The target was a type II toxin-antitoxin system HicA family toxin from Erysipelotrichaceae.

Target sequence: MIQSPFKHVLYVLKYDCKERTMRDTDVLKFLEKNGWKVVRVKGSHHRLVKGTRKTTVAVHGKDVPIGTLIQIEKDTDFKFH

Starting antibody Fv, numbered sequentially along each chain: VH: QVQLVQSGAEVKKPGSSVKVSCKASGGSVYNREVSWVRQAPGQGLEWMGWIDASYGLTNYAQKFQGRVIITADESSNTAYMELNSLKSEDTAVYYCAKEKDPDGDDDDDDDNDALSIWGQGTMVTVSS VL: DIVLTQTPLSLPVSLGDQASISCRSSQSLVDTGGNYYLHWYLQKPGQSPKLLIYKVSNRFSGVPDRFSGSGSGTDFTLKISRVEAEDLGVYFCSQDDLFAGETFGAGTKLELK

In silico complex, binder last:
Amino acid sequence: MIQSPFKHVLYVLKYDCKERTMRDTDVLKFLEKNGWKVVRVKGSHHRLVKGTRKTTVAVHGKDVPIGTLIQIEKDTDFKFH
Amino acid sequence: QVQLVQSGAEVKKPGSSVKVSCKASGGSVYNREVSWVRQAPGQGLEWMGWIDASYGLTNYAQKFQGRVIITADESSNTAYMELNSLKSEDTAVYYCAKEKDPDGDDDDDDDNDALSIWGQGTMVTVSS
Amino acid sequence: DIVLTQTPLSLPVSLGDQASISCRSSQSLVDTGGNYYLHWYLQKPGQSPKLLIYKVSNRFSGVPDRFSGSGSGTDFTLKISRVEAEDLGVYFCSQDDLFAGETFGAGTKLELK
């Protein structure tokens, strides 16, 4: 009796992936520690610059959605995973 | 209901300065940006700058950089726009405007940044 | 600096007509989060501007559903499905560059033929 091991792996990866997001507050702190400055706050949206680069972090006390996190990584050349 | 009430009309000579006040009631000048927008007679809207008093930030349109000073006073709940070295082309209606204050909900659409609350406007006439 | 070009500058209509107003930006307006900070205002004679549509397509509270907004990238449109007398005035689009500042289009005057 052989269960499909890829189903078990997919199940574990699914739950593991849900826990690998970053908190928005932690992304903001990390960027500030790395020379990014907040130049505008509008509602939850914190606008940050470093030299000619710019990015936005919305702070709601939640994990950053993966698509938004990828865009912040592109803007900043950091990897948050 | 949030209201923005501005100071009265002014007649100024070229080279002088004007300081327009914008008092909030039912809301705050310091919880969200207060913007200043002007409109010359028969013309469109022209953004001058904004202040975020809670974060101590200002941003001025390049055209007005060096001539405009935007401030806010939390104790009187009033924002101010001062325009220096006035010229005849500064004749306009000057508006303060802001977005809604936070309503205490955890709603994620708080980035509704449009100017939903406008003052009544202050006519400033610059003539010799 | 971002320039907003509105067309037409004057739009004569009869009451009950459909109206369409264009706003074209000199640059794409999308931000990091995929949002467009493109708004529409109406200014009636002798009044302050009033917000109609925020972030392209969201009607502000109390705005009738005959108003709709659409667009993406650089091209945005405000439509009025059935013009009423209270809709007459000057329509402005605006954008917020989030970092460099705000700009307004020159306005479109909606007026009776």

All structures and binding outcomes here were predicted by computer, and none was measured.

## Variant 1

In heavy-chain D111Y + light-chain F99M, D111 had grazed target K42 and H45, while F99 had packed against target R47, V49 and K54. This variant was expected to bind more weakly than the baseline, meaning the best design so far, and was dropped. It could not be placed confidently on the target, so neither the lost charge nor the lost ring could be singled out.

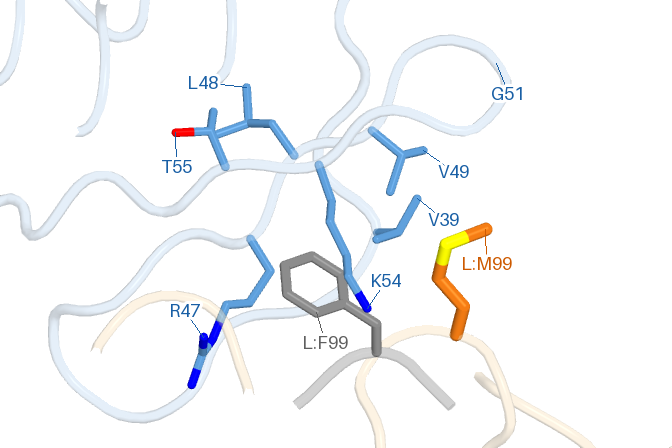
Light-chain F99M near target R47, V49 and K54, with the old side chain gray, the new one orange and target residues blue. In every panel, a dashed line is a polar contact in that particular model; a bond that most other predictions lack is treated as absent in the text.

## Variant 2

Heavy-chain R32K + light-chain D96N replaced an arginine that brushed target G43 and an aspartate that formed salt bridges with target R40 and K42. The change was predicted to hurt binding and was not kept. No reliable pose emerged. Asparagine has aspartate's shape without its charge, making the salt bridges the likelier loss.

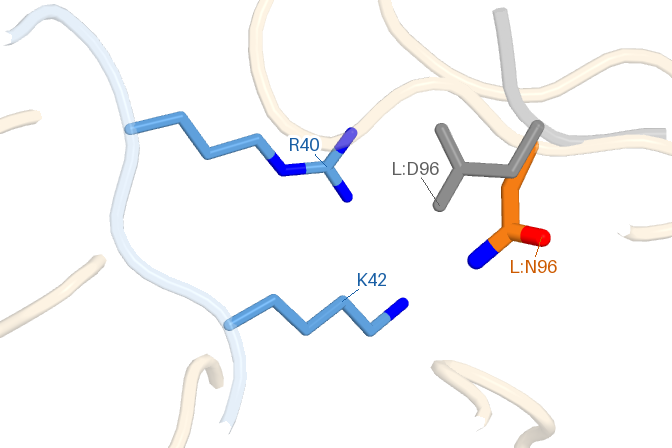
Light-chain D96N overlaid on the baseline pose, beside target R40 and K42.

## Variant 3

Light-chain D96S + F99L altered both the partner of target R40 and K42 and the ring against target R47, V49 and K54. The predicted call was greatly reduced binding, and the baseline stood. The complex was uncertain, but removing a charge and shrinking a packing surface plausibly loosened CDR-L3 at two points.

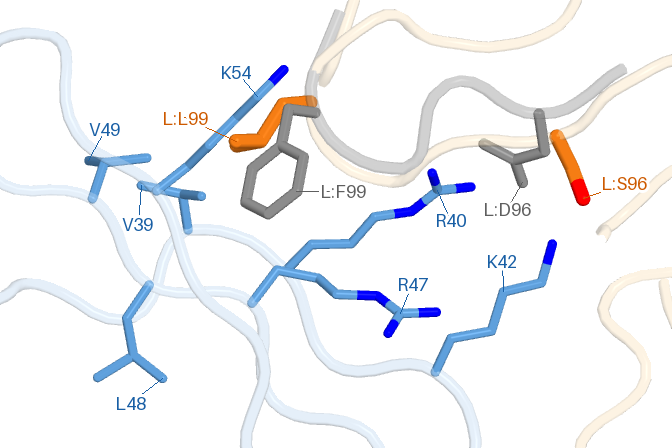
Light-chain D96S + F99L overlaid on the baseline pose, near target R40, K42, R47 and V49.

## Variant 4

Heavy-chain Y55I + light-chain F99E exchanged two aromatics, Y55 on target V41 and F99 on target R47, V49 and K54. Binding was expected to be on par with the baseline, which was retained.

I55 packed on target R40, while E99 formed salt bridges with target R47 and K54 and still packed on the latter. Heavy-chain R32 and light-chain N35 also gained hydrogen bonds. The new polar contacts may have offset the lost aromatic packing.

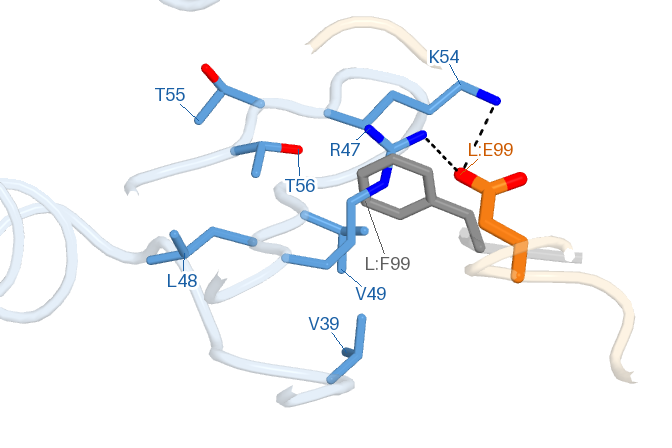
Light-chain F99E beside target R47, V49 and K54.

## Variant 5

In heavy-chain W50Q + D110S, W50 had packed on target R40, and D110 had skimmed target G43 and S44. The change was modelled as neutral for binding and was not adopted.

Q50 scarcely reached R40, and S110 made no lasting contact. Heavy-chain E99 lost its packing on target K42, and light-chain E102 its salt bridge to R40. These losses did not explain the outcome, but suggested that some contacts were dispensable.

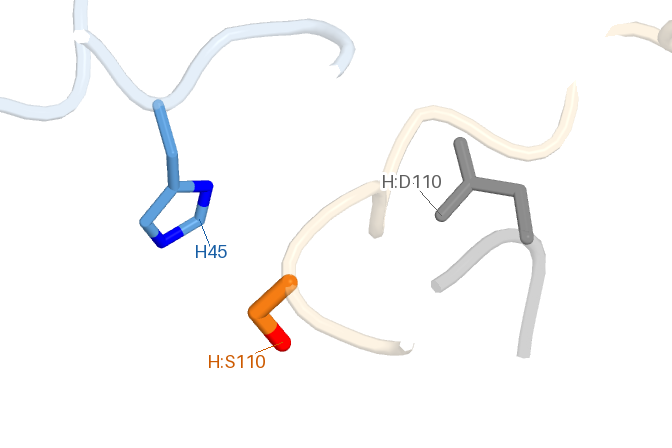
Heavy-chain D110S near target H45, with the old binder overlaid on the new pose.

## Variant 6

Heavy-chain D110Y + D111W put aromatics in place of two CDR-H3 aspartates that lightly touched the target from K42 to H45. The prediction was a large drop in binding, and the pair was discarded. No dependable pose was found. The rings may have crowded this target loop, or the lost charges may have mattered near so basic a surface.

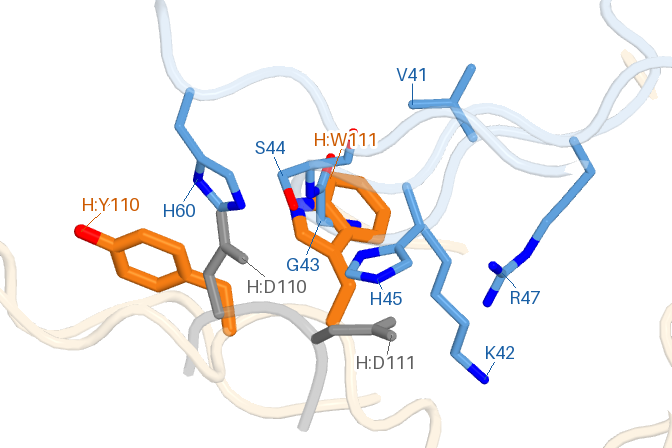
Heavy-chain D110Y + D111W overlaid on the baseline pose, near target K42, G43, S44 and H45.

## Variant 7

Heavy-chain E33R + light-chain Y37W replaced a glutamate salt-bridged to target R40 and K42 and a tyrosine that grazed target H45 and R47. This variant was expected to bind far more weakly than the baseline and was rejected. Its placement was uncertain. An arginine facing two positive side chains would probably be repelled, though the tryptophan could have contributed.

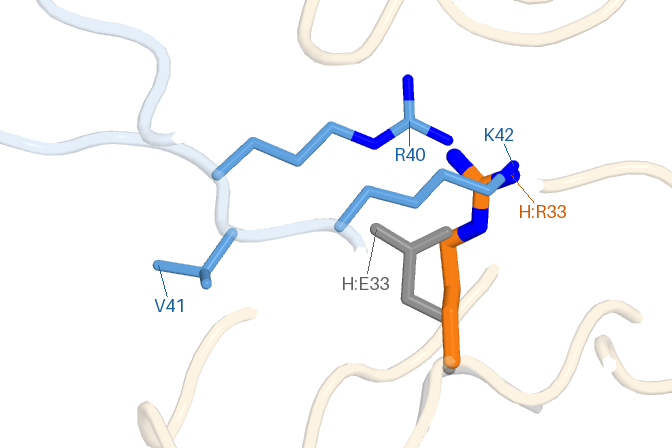
Heavy-chain E33R overlaid on the baseline pose, facing target R40 and K42.

## Variant 8

Heavy-chain R32K + light-chain Y37F changed residues in slight contact with target G43 and with target H45 and R47, respectively. The change was predicted to be neutral, leaving the baseline in place.

K32 made no steady contact, and F37 just reached R47. Conservative substitutions at these marginal positions seemed tolerated, which pointed toward light-chain D96N as the cost in variant 2.

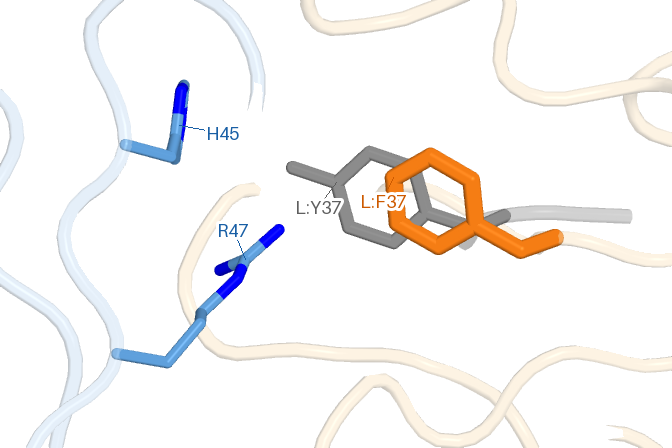
Light-chain Y37F beside target H45 and R47.

## Variant 9

Heavy-chain L57W + light-chain F99S enlarged the leucine resting on target V39 and removed the ring from target R47, V49 and K54. The computed call was reduced binding, and neither was kept. No trustworthy pose resulted. Serine offered neither the ring's surface nor a compensating charge, and tryptophan may have been too bulky.

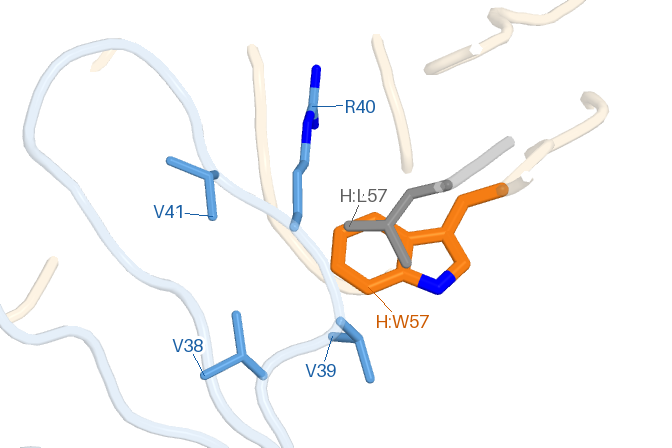
Heavy-chain L57W beside target V38, V39 and R40.

## Variant 10

In light-chain Y37N + D96S, Y37 had brushed target H45 and R47, and D96 had paired with target R40 and K42. Binding was expected to be much weaker than the baseline's, so the variant was dropped. The pose was again unresolved. All three variants that neutralized D96 had fared worse, implicating its charge, although none changed it alone.

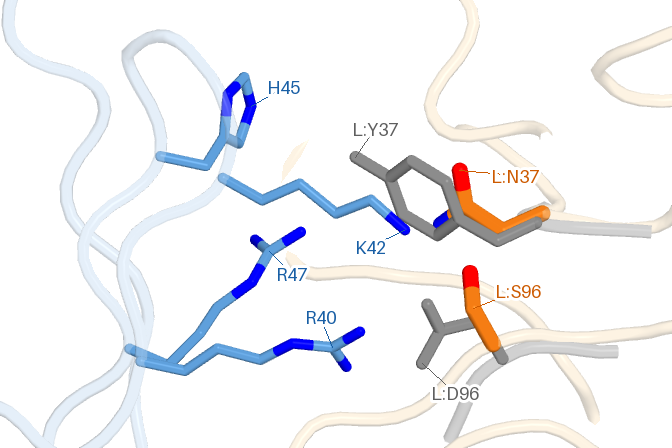
Light-chain Y37N + D96S overlaid on the baseline pose, near target R40, K42, H45 and R47.

## Variant 11

Heavy-chain D111H + light-chain L98W replaced an aspartate at the edge of target K42 and H45 and a leucine that packed on target R47 and made a backbone hydrogen bond to target R40. The change was predicted to hurt binding and was set aside. There was no confident complex to inspect. Tryptophan may have displaced that backbone, but D111 had also lost its charge, as in variants 1 and 6.

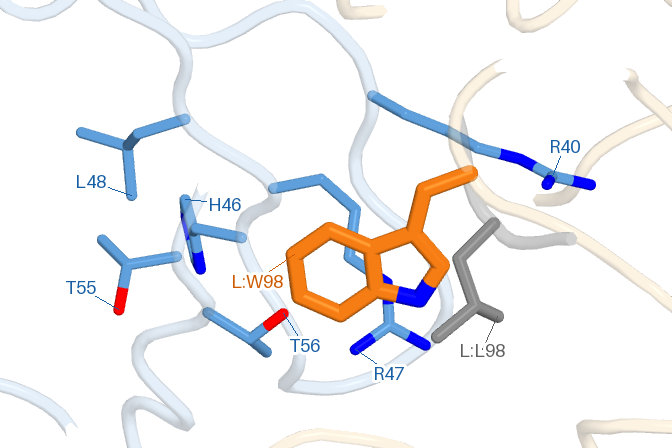
Light-chain L98W overlaid on the baseline pose, beside target R40 and R47.

## Variant 12

Heavy-chain E33Q + light-chain F99V altered the acid bridging target R40 and K42 and the ring on target R47, V49 and K54. The prediction was reduced binding, and the baseline held. No pose was reliable. Glutamine cannot form salt bridges and valine has little reach, so either could have been responsible.

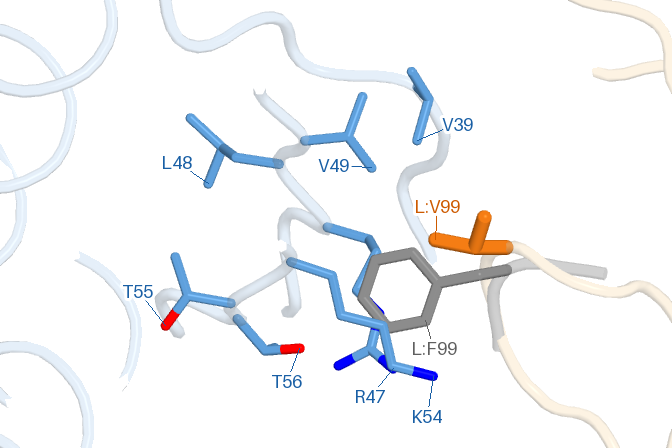
Light-chain F99V near target R47, V49 and K54.

## Variant 13

In heavy-chain D52R + N112D, D52 had only grazed target V41, and N112 had no steady contact. This variant was expected to bind far more strongly than the baseline and became the new baseline.

R52 packed on V41 and hydrogen-bonded to its backbone, while D112 still lacked a stable partner. Heavy-chain E33 gained packing on target K42. Light-chain T32 gained a hydrogen bond to the target T56 backbone, and light-chain Y37 one to target H45. Arginine's long, hydrogen-bond-donating side chain probably suited the target's exposed strand, though D112 may have helped through overall charge.

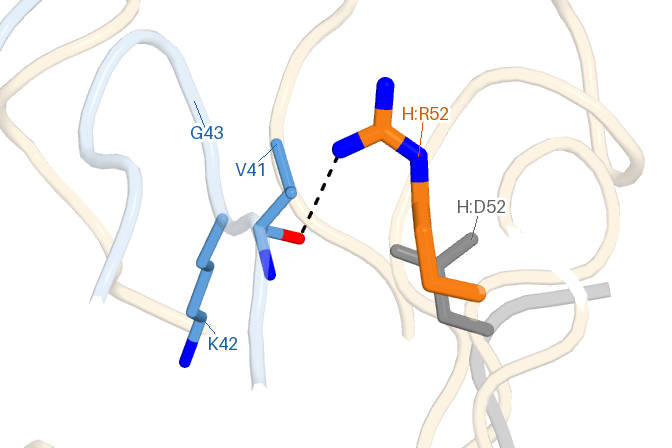
Heavy-chain D52R beside target V41, K42 and G43.

## Variant 14

Heavy-chain E33K + L57A reversed the charge paired with target R40 and K42 and trimmed the leucine now packed on target V39 and R40. The change was predicted to hurt binding severely and was discarded. The variant could not be positioned with confidence. As in variant 7, repulsion was a likely cause, perhaps compounded by lost packing.

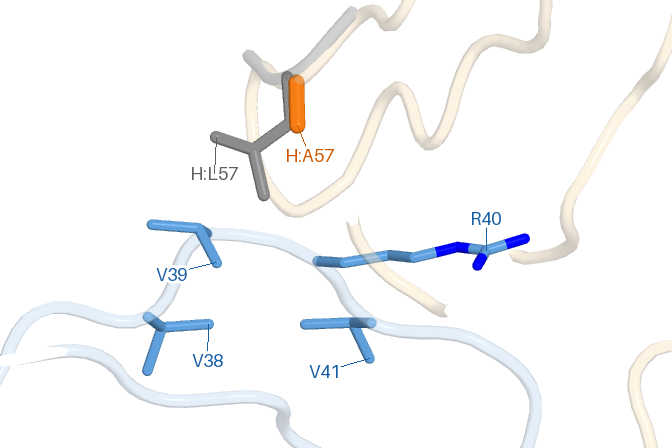
Heavy-chain L57A overlaid on the baseline pose, near target V39 and R40.

## Variant 15

Heavy-chain R32K + light-chain F99Q changed the arginine brushing target G43 and the ring now covering target R47, V49, K54 and T55. The modelled call was sharply reduced binding, and the baseline remained.

K32 still brushed G43, but Q99 only skimmed its patch, and light-chain Y37 lost its bond to target H45. Light-chain D96 and D97 gained contacts, apparently not enough. Since R32K had been tolerated in variant 8, F99Q was the likelier cause: glutamine lacked both the ring and glutamate's charge.

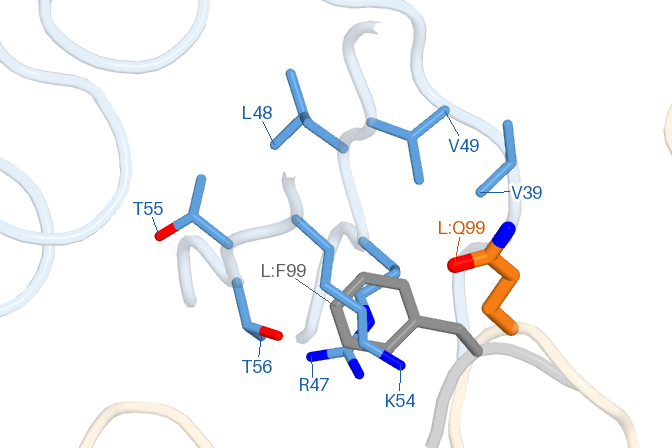
Light-chain F99Q near target V39, R47, V49 and K54.

## Variant 16

In heavy-chain A114D + light-chain T32N, A114 had no steady contact, while T32 had hydrogen-bonded to the target T56 backbone and packed on target Q71. Binding was expected to be stronger than the baseline's, and both substitutions were carried forward.

D114 formed a salt bridge with target K42. N32 kept the threonine's contacts, adding a hydrogen bond to target T55 and packing on T56. Heavy-chain D110 and D113 lost contacts with target S44 and K42, respectively. The added charge pair and the amide's longer reach could each have helped.

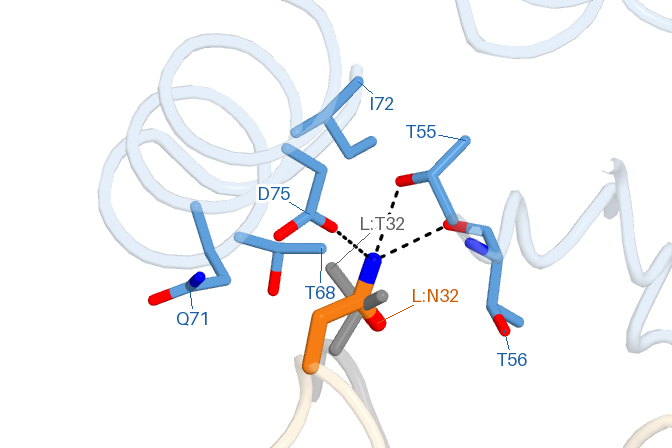
Light-chain T32N beside target T55, T56 and Q71.

## Variant 17

In heavy-chain Y55F + light-chain L98E, Y55 had packed on target V41 and H46 and hydrogen-bonded to H46. L98 had packed on target R47, with its backbone bonded to target R40. The change was predicted to hurt binding and was not kept.

F55 retained the packing but lost the hydrogen bond. E98 kept the leucine's contacts and added a salt bridge to R47, but light-chain D31 lost its own, and light-chain N32 lost its bond to target T56. Despite some gains elsewhere, the new acid seemed mainly to displace an existing partner.

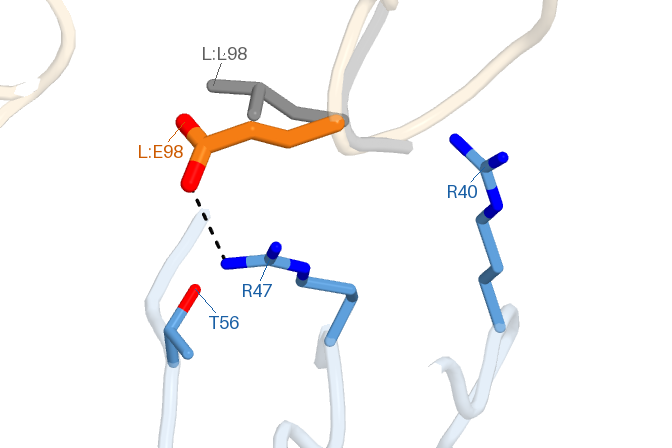
Light-chain L98E beside target R40, R47 and T56.

## Variant 18

Light-chain D31E + D97E lengthened two acids, D31 salt-bridged to target R47 and D97 barely reaching target R40. The predicted call was reduced binding, and the pair was rejected.

E31 had no stable contact, and E97 merely grazed target K54. Light-chain N32 lost its bond to target T56 and its packing on Q71, and light-chain L98 lost its bond to target R40. Heavy-chain D107 and D112 gained contacts, but the longer acids had probably unsettled both light-chain loops.

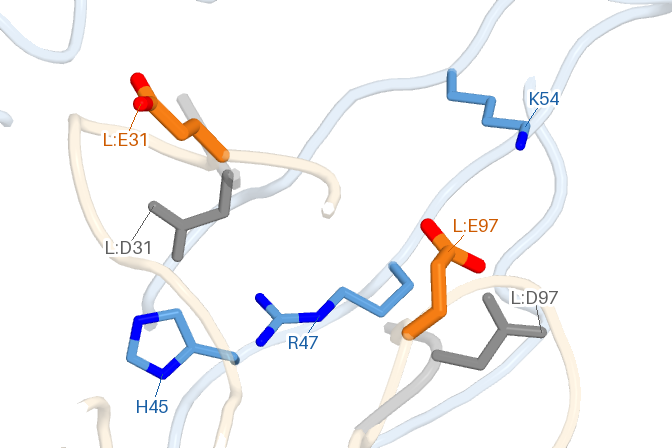
Light-chain D31E + D97E near target H45, R47 and K54.

## What the target wanted

The best design was variant 16, carrying heavy-chain D52R + N112D + A114D and light-chain T32N. Its interface was modelled confidently, and it was predicted to bind far better than the start.

Final sequence: VH: QVQLVQSGAEVKKPGSSVKVSCKASGGSVYNREVSWVRQAPGQGLEWMGWIRASYGLTNYAQKFQGRVIITADESSNTAYMELNSLKSEDTAVYYCAKEKDPDGDDDDDDDDDDLSIWGQGTMVTVSS VL: DIVLTQTPLSLPVSLGDQASISCRSSQSLVDNGGNYYLHWYLQKPGQSPKLLIYKVSNRFSGVPDRFSGSGSGTDFTLKISRVEAEDLGVYFCSQDDLFAGETFGAGTKLELK

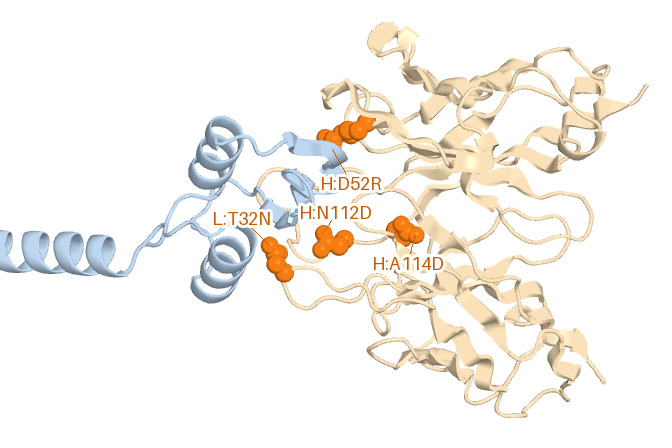
The final complex, with the target pale blue, the binder pale orange and side chains differing from the start as orange spheres.

The predictions favored well-placed acids around the target's basic residues. Heavy-chain E33 and light-chain D96 paired with target R40 and K42, heavy-chain D114 with K42, and the short light-chain D31 with target R47.

Around these, they favored close packing: heavy-chain L57 on target V39 and R40, light-chain L98 on target R47, and light-chain F99 across target R47, V49, K54 and T55. Only glutamate replaced that ring without a predicted loss. Hydrogen bonds completed the fit, from heavy-chain R52 to the target V41 backbone, heavy-chain Y55 and D112 to target H46 and H45, and light-chain N32 to target T55 and T56.

Because substitutions always came in pairs, individual effects remained inferences. Still, the predictions argued against neutralizing or reversing heavy-chain E33, neutralizing light-chain D96, putting rings at heavy-chain D111, placing uncharged non-aromatic residues at light-chain F99, and adding or lengthening acids where target R47 already had a partner.